# Redesigning a nanobody against ribosome hibernation promoting factor

The target was ribosome hibernation promoting factor from Candidatus Cloacimonadota.

Target sequence: MQITITARHFELTDPIKEYAEGAIRGLKKYFDHIIIAEMILQVEKNRNIAELNLRVKKLTLVAKARENDMYTAIDSVVRKMERQIKRKIGKMKNHHSNGKVALKKLDSVEFETPNIIRKSLKPVELDLDNAIDAISKSQDDFFIFKNVGADNVTMVKKIKDGFEVIEIQ

Starting nanobody, numbered sequentially along the chain: QVQLQESGGGLVQAGGSLRLSCAASGTISSIALMGWYRQAPGKEREFVATIYYNGLIIYADSVKGRFTISRDNAKNTVYLQMNSLKPEDTAVYYCAVQLRQQFRVFYWGQGTQVTVSS

Predicted structure:
């Protein structure tokens, strides 16, 4: 699991960063398929805001909390996310399908217009061979990583009969 | 206002043990963390160990497995059990406290000297 902590409008201190990372790692005991976690911390006057974005396979889950102190905001956003994960897993396991996708609700999971999902990530350090292996086992069409061999950010993309490698200079 | 009183420092032979204590007093109903930092002569202050209000514990890699942080919530006191001490552990050890409502401010103790001889 790749974890990124970003602070906006204040300096991210080690105690806050370490606490937030530890709280996010606590979610692994509930769901082992979390690939990317990004927490964004903000201060607005007397309010502390924590936003947590999780990538779980093809799903992106978002939770947000606003509290009177930053530690409570972190605890609250992680708790909200835990509830979302448990609800999503329960619905997937309880759905009986006659050839349809298991994750379905009658009124709420299908959209007639484009669904815009916003993500923020910090690339994982890998070499190209391991990045190709990772995307080969993934349902995603592309994978972004920090290429240790080239010392740059690289995207590998599935194409017909192979992979395309795009290096960001 | 938070006041910190450290104790338990001293001189010990390599391989020995010491236990540091730090009692917090004043307006302490909102403590977010209590922790230990150390500073050797001519070096920057470095992180040693932290315990958060919810019981999460974090250690520096250099002390993991040798040091144990704990606390007594009733006494607002944090402890650092230091085992298998090395000469490189020689430093002034500082207690630190952060309040939840002032997460950008640290309160520091005056420090206690730990000296580990060969």

All structures, gains, losses and neutral results below were computed, not measured.

## CDR2 and the target's helices

The first trial gave the nanobody phenylalanine in place of Asn54 and aspartate in place of Phe106, and the predicted effect was strongly negative. Asn54 had packed against and hydrogen-bonded to target Tyr19, while Phe106, in CDR3, had rested on target Pro15. No reliable complex emerged, and neither replacement could be blamed individually.

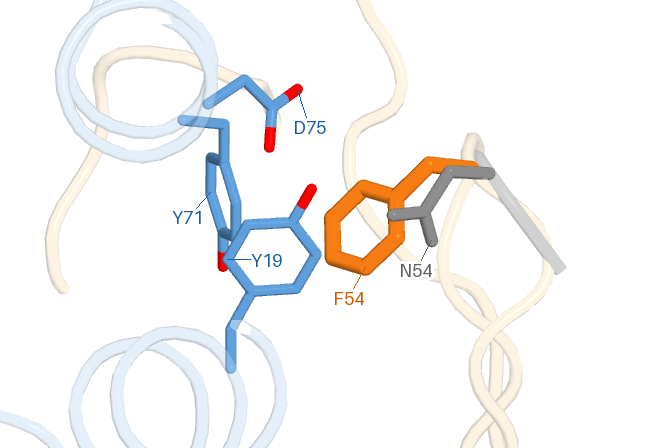
Phenylalanine (orange) in place of Asn54 (gray), overlaid on the earlier pose, with target Tyr19, Tyr71 and Asp75 in blue. These views use one predicted model apiece and draw its polar contacts as dashes; some don't hold up in repeat predictions, and the text doesn't count them.

With valine in place of Tyr53 and isoleucine in place of Leu56, the nanobody was predicted to bind worse than the starting design. Both original residues had leaned on target Tyr19, and Tyr53 had also hydrogen-bonded to target Tyr19 and Asp75. Valine lacks the necessary reach and hydroxyl, a plausible cost, although the new pose was uncertain.

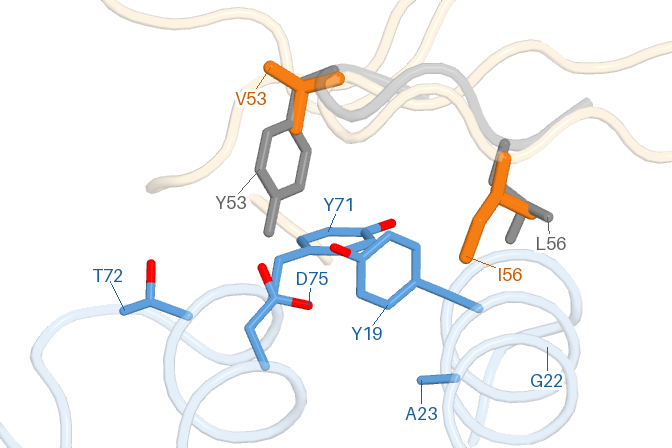
Valine and isoleucine in place of Tyr53 and Leu56, with target Tyr19, Gly22, Tyr71 and Asp75.

Leucine in place of Tyr52, together with valine in place of Asn54, was expected to make a much weaker binder. Tyr52 had packed against target Tyr19 and Tyr71 while hydrogen-bonding to the backbone of target Pro15. Neither new side chain can form a hydrogen bond, which may have mattered, but no dependable structure confirmed this.

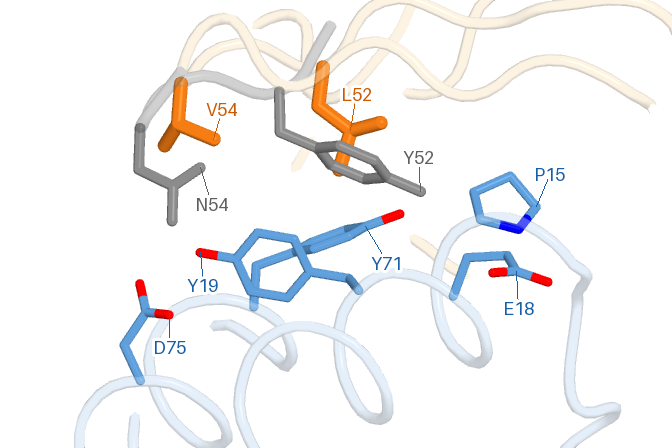
Leucine and valine in place of Tyr52 and Asn54, with target Pro15, Tyr19 and Tyr71.

## Aromatic and polar contacts across CDR2 and CDR3

Lysine in place of Arg100 and tyrosine in place of Phe103 had a positive predicted effect, making this the best design so far. Lys100 stayed against target Asp69, without arginine's salt bridge or its hydrogen bond to target Thr72. Tyr103 kept target Phe10 and Ile16 but lost target Val43, Met70 and Tyr71. These thinner contacts did not explain the gain.

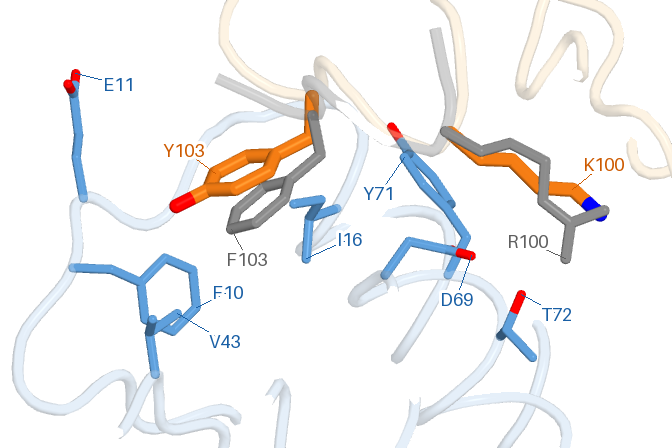
Lysine and tyrosine in place of Arg100 and Phe103, with target Phe10, Ile16, Asp69 and Thr72.

On that new background, asparagine in place of Tyr52 and leucine in place of Gln98 gave a nanobody predicted to bind far worse. The pair removed a ring from the target's Tyr19 and Tyr71, along with the amide that had hydrogen-bonded to the latter. The variant could not be placed reliably.

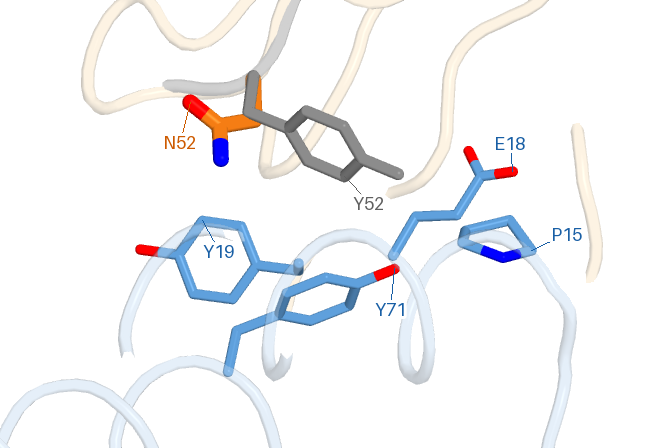
Asparagine in place of Tyr52, overlaid on the earlier pose, with target Pro15, Tyr19 and Tyr71.

The next trial put asparagine in place of Leu56 and phenylalanine in place of Tyr103, with a negative predicted effect. Leucine had covered target Tyr19 and Gly22, whereas the polar asparagine only grazed Tyr19. Binder Tyr52 also stopped packing against target Pro15. Because Phe103 retained target Phe10 and Ile16, looser CDR2 packing seemed the likelier cause, though the replacements were not separated.

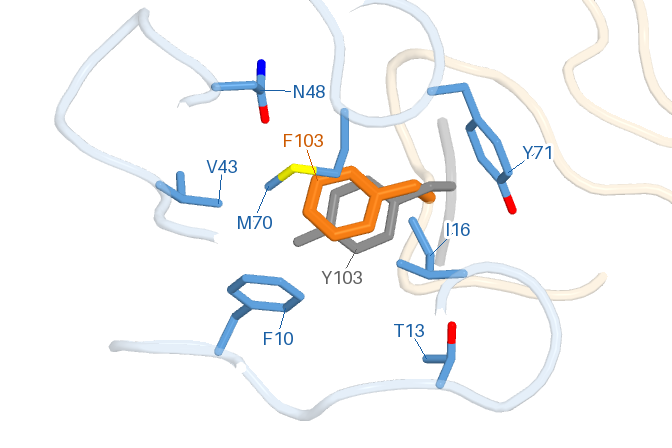
Phenylalanine in place of Tyr103, with target Phe10, Ile16 and Asn48.

A variant with isoleucine in place of Tyr52 and arginine in place of Tyr53 was expected to be a much weaker binder. It had no convincing pose. Both tyrosines had met target Tyr19 and Tyr71, and a branched aliphatic group beside a flexible cation probably imitated those flat rings poorly.

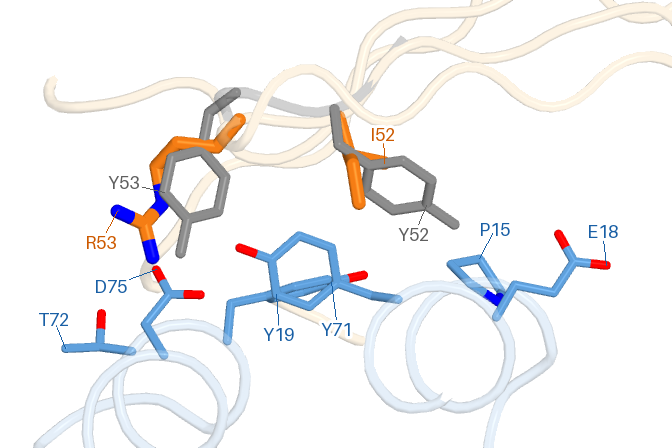
Isoleucine and arginine in place of Tyr52 and Tyr53, overlaid on the earlier pose, with target Tyr19 and Tyr71.

Aspartate in place of Tyr52, tried alone, had a strongly negative predicted effect. The complex became uncertain, this time through position 52 by itself. A short carboxylate is costly to bury and cannot donate a hydrogen bond, so it presumably reproduced neither tyrosine's packing nor its link to the target's Pro15 backbone.

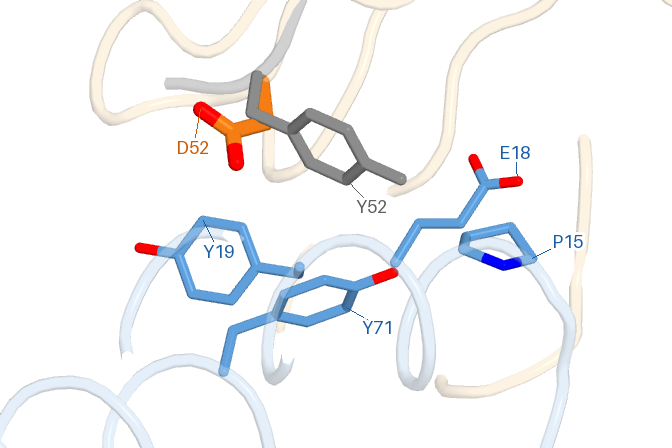
Aspartate in place of Tyr52, overlaid on the earlier pose, with target Pro15, Glu18, Tyr19 and Tyr71.

With arginine in place of Asn54, the nanobody was predicted to bind better, and the replacement was carried forward. The contacts in this trial offered no clear reason. Asparagine's interactions with target Tyr19 disappeared, binder Tyr53 lost its hydrogen bond to the same residue, and the arginine sat near another positive charge, target Arg79.

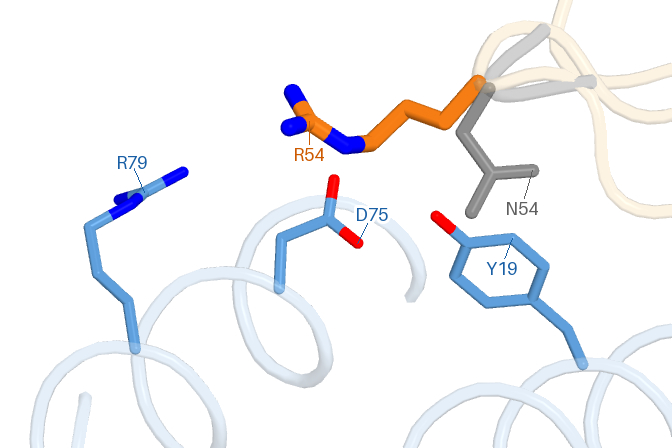
Arginine in place of Asn54, with target Tyr19, Asp75 and Arg79.

## Around target Phe10, Pro15 and Tyr19

For glutamine in place of Arg104 combined with aspartate in place of Phe106, the predicted effect was strongly negative. Arg104 had only brushed target Phe10 and Glu11, and Phe106 had lain against target Pro15. Making CDR3 more negative near an acidic stretch of the target may have hurt, but there was no trustworthy pose to check.

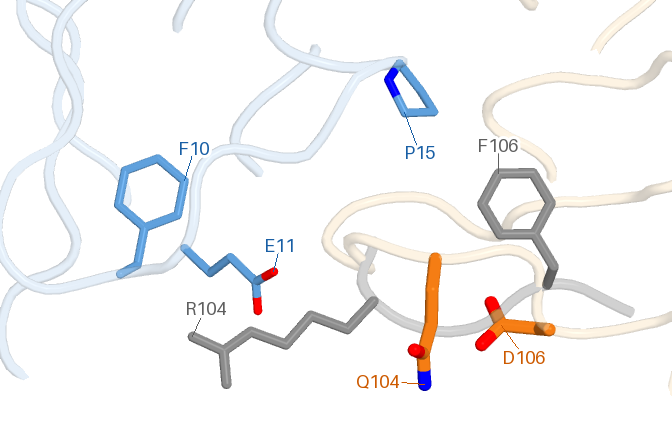
Glutamine and aspartate in place of Arg104 and Phe106, overlaid on the earlier pose, with target Phe10, Glu11 and Pro15.

Arginine in place of both Tyr52 and Tyr103 produced a design predicted to bind far worse. The nanobody shifted, and Arg52 formed salt bridges with target Asp69 and Asp75 while leaving target Pro15. Arg103 hydrogen-bonded to target Asn48 but abandoned target Phe10, Thr13 and Ile16. Binder Tyr53 also lost target Tyr71 and Asp75. The new polar contacts apparently could not repay the lost aromatic packing.

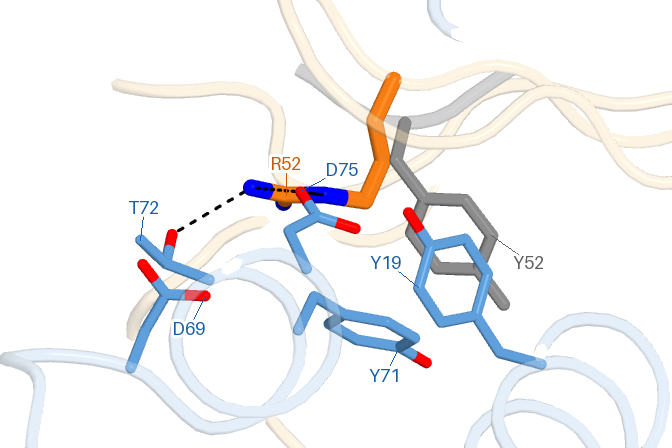
Arginine in place of Tyr52, with the old binder overlaid on the new pose near target Tyr19, Asp69 and Asp75.

Glutamine in place of Arg104, now on its own, was expected to give a weaker binder. Glutamine settled against target Thr13, where arginine had made only glancing contacts nearby, so packing did not account for the decline. Attraction between arginine and target Glu11 may have been worth more.

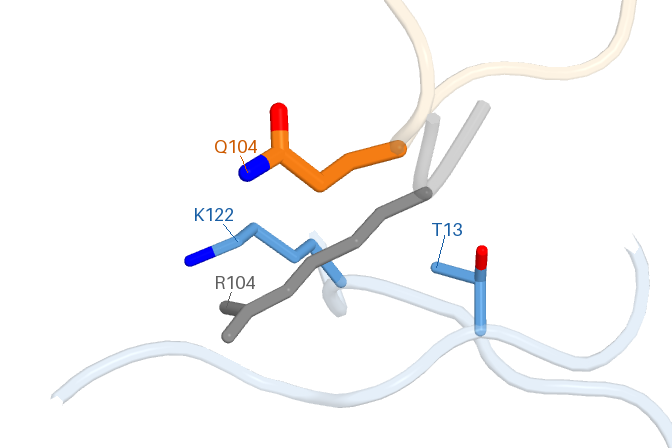
Glutamine in place of Arg104, with the old binder overlaid on the new pose near target Thr13 and Lys122.

Isoleucine in place of Val105 had an essentially neutral predicted effect and was not kept. Neither side chain touched the target consistently, so the extra carbon seemingly had nothing to bury in this setting.

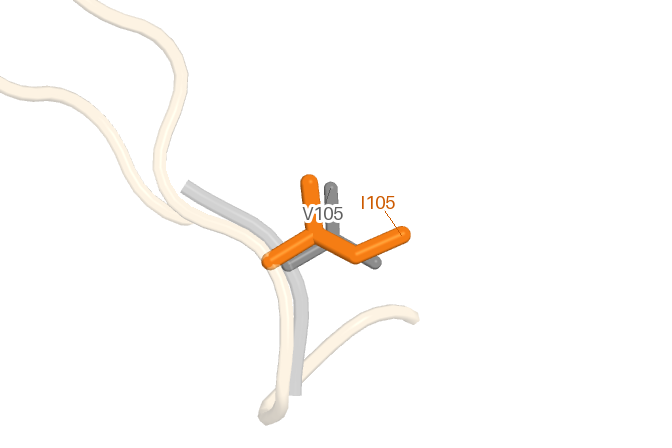
Isoleucine in place of Val105, with no target residue close enough to draw.

With asparagine in place of Tyr53 and phenylalanine in place of Leu56, the nanobody was predicted to bind much worse. It gave up the tyrosine that joined target Tyr19, Tyr71 and Asp75, and brought a bulkier group to a position facing target Gly22. Either could have contributed, as the pose was unresolved.

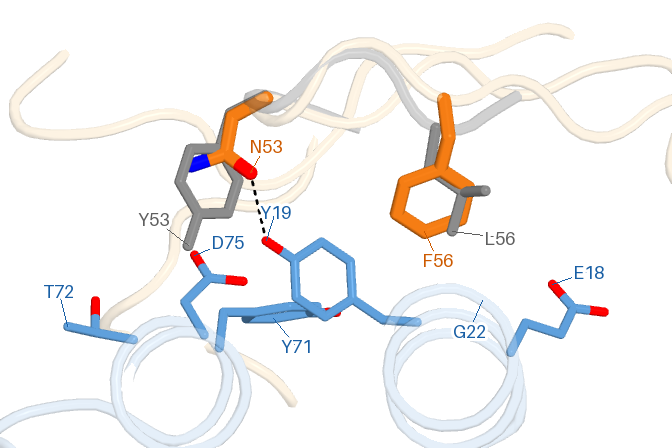
Asparagine and phenylalanine in place of Tyr53 and Leu56, with target Tyr19, Gly22, Tyr71 and Asp75.

Pairing isoleucine in place of Val105 with aspartate in place of Phe106 had a positive predicted effect and gave the best design so far. Ile105 took over packing against target Pro15, while Asp106 made no lasting contact. Binder Tyr103 gained packing against target Val43, a backbone hydrogen bond with target Thr13 and a hydrogen bond to target Asn48.

Isoleucine alone had been neutral, and aspartate had appeared in two losing pairs. This suggested that the replacements cooperated, with removal of the ring letting CDR3 settle differently.

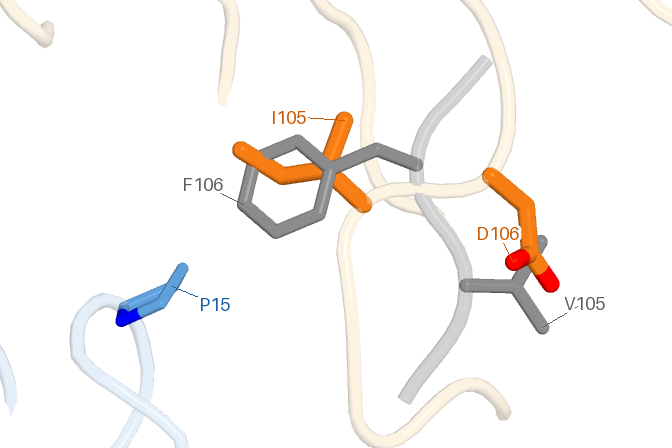
Isoleucine and aspartate in place of Val105 and Phe106, with the old binder overlaid on the new pose near target Pro15.

Phenylalanine in place of both Tyr52 and Tyr103 was expected to yield a far weaker binder. Only the hydroxyls were removed, yet no reliable pose remained. The hydrogen bonds to the target's Pro15 backbone and Asn48 were the likely losses, although this trial could not say which mattered more.

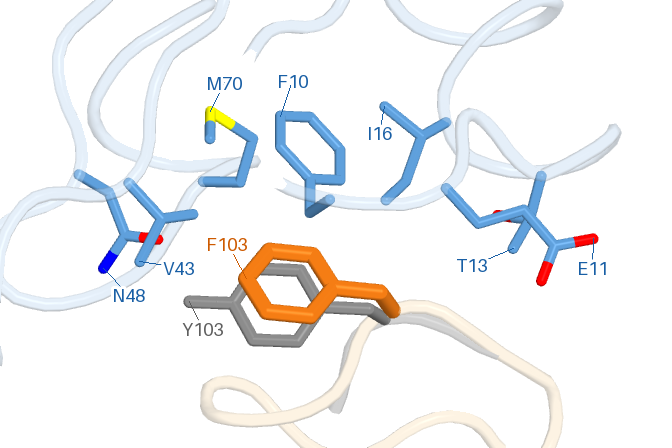
Phenylalanine in place of Tyr103, with target Phe10, Thr13, Val43 and Asn48.

## The interface as a whole

The best design overall carried Arg54, Lys100, Tyr103, Ile105 and Asp106. It was predicted to bind far better than the starting nanobody, with a confidently modelled interface.

Final sequence: QVQLQESGGGLVQAGGSLRLSCAASGTISSIALMGWYRQAPGKEREFVATIYYRGLIIYADSVKGRFTISRDNAKNTVYLQMNSLKPEDTAVYYCAVQLKQQYRIDYWGQGTQVTVSS

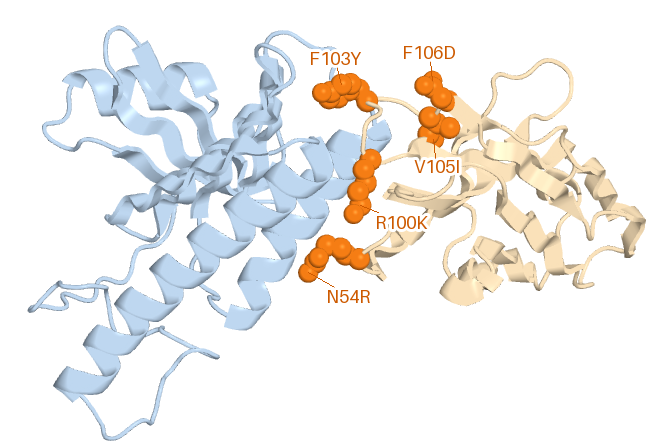
The final complex, with the target pale blue, the binder pale orange and the changed side chains as orange spheres.

The predictions favored tyrosines at binder positions 52 and 53, with rings against target Tyr19 and Tyr71 and hydrogen bonds to the target's Pro15 backbone and Asp75. Beside them, they favored Leu56 over target Tyr19 and Gly22, and Arg54, which formed a salt bridge with target Asp75 in the final model.

In CDR3, they favored Tyr103 against the target's hydrophobic Phe10, Ile16, Val43 and Met70, within hydrogen-bonding reach of target Asn48. Supporting it were Gln98 on target Tyr71, Lys100 beside target Asp69, arginine at 104, and hydrophobic Ile105 on target Pro15, paired with Asp106.

The changes to avoid were replacing Tyr52, exchanging Arg104 for glutamine, altering Tyr53 and Leu56 together, and trading aromatic packing for salt bridges.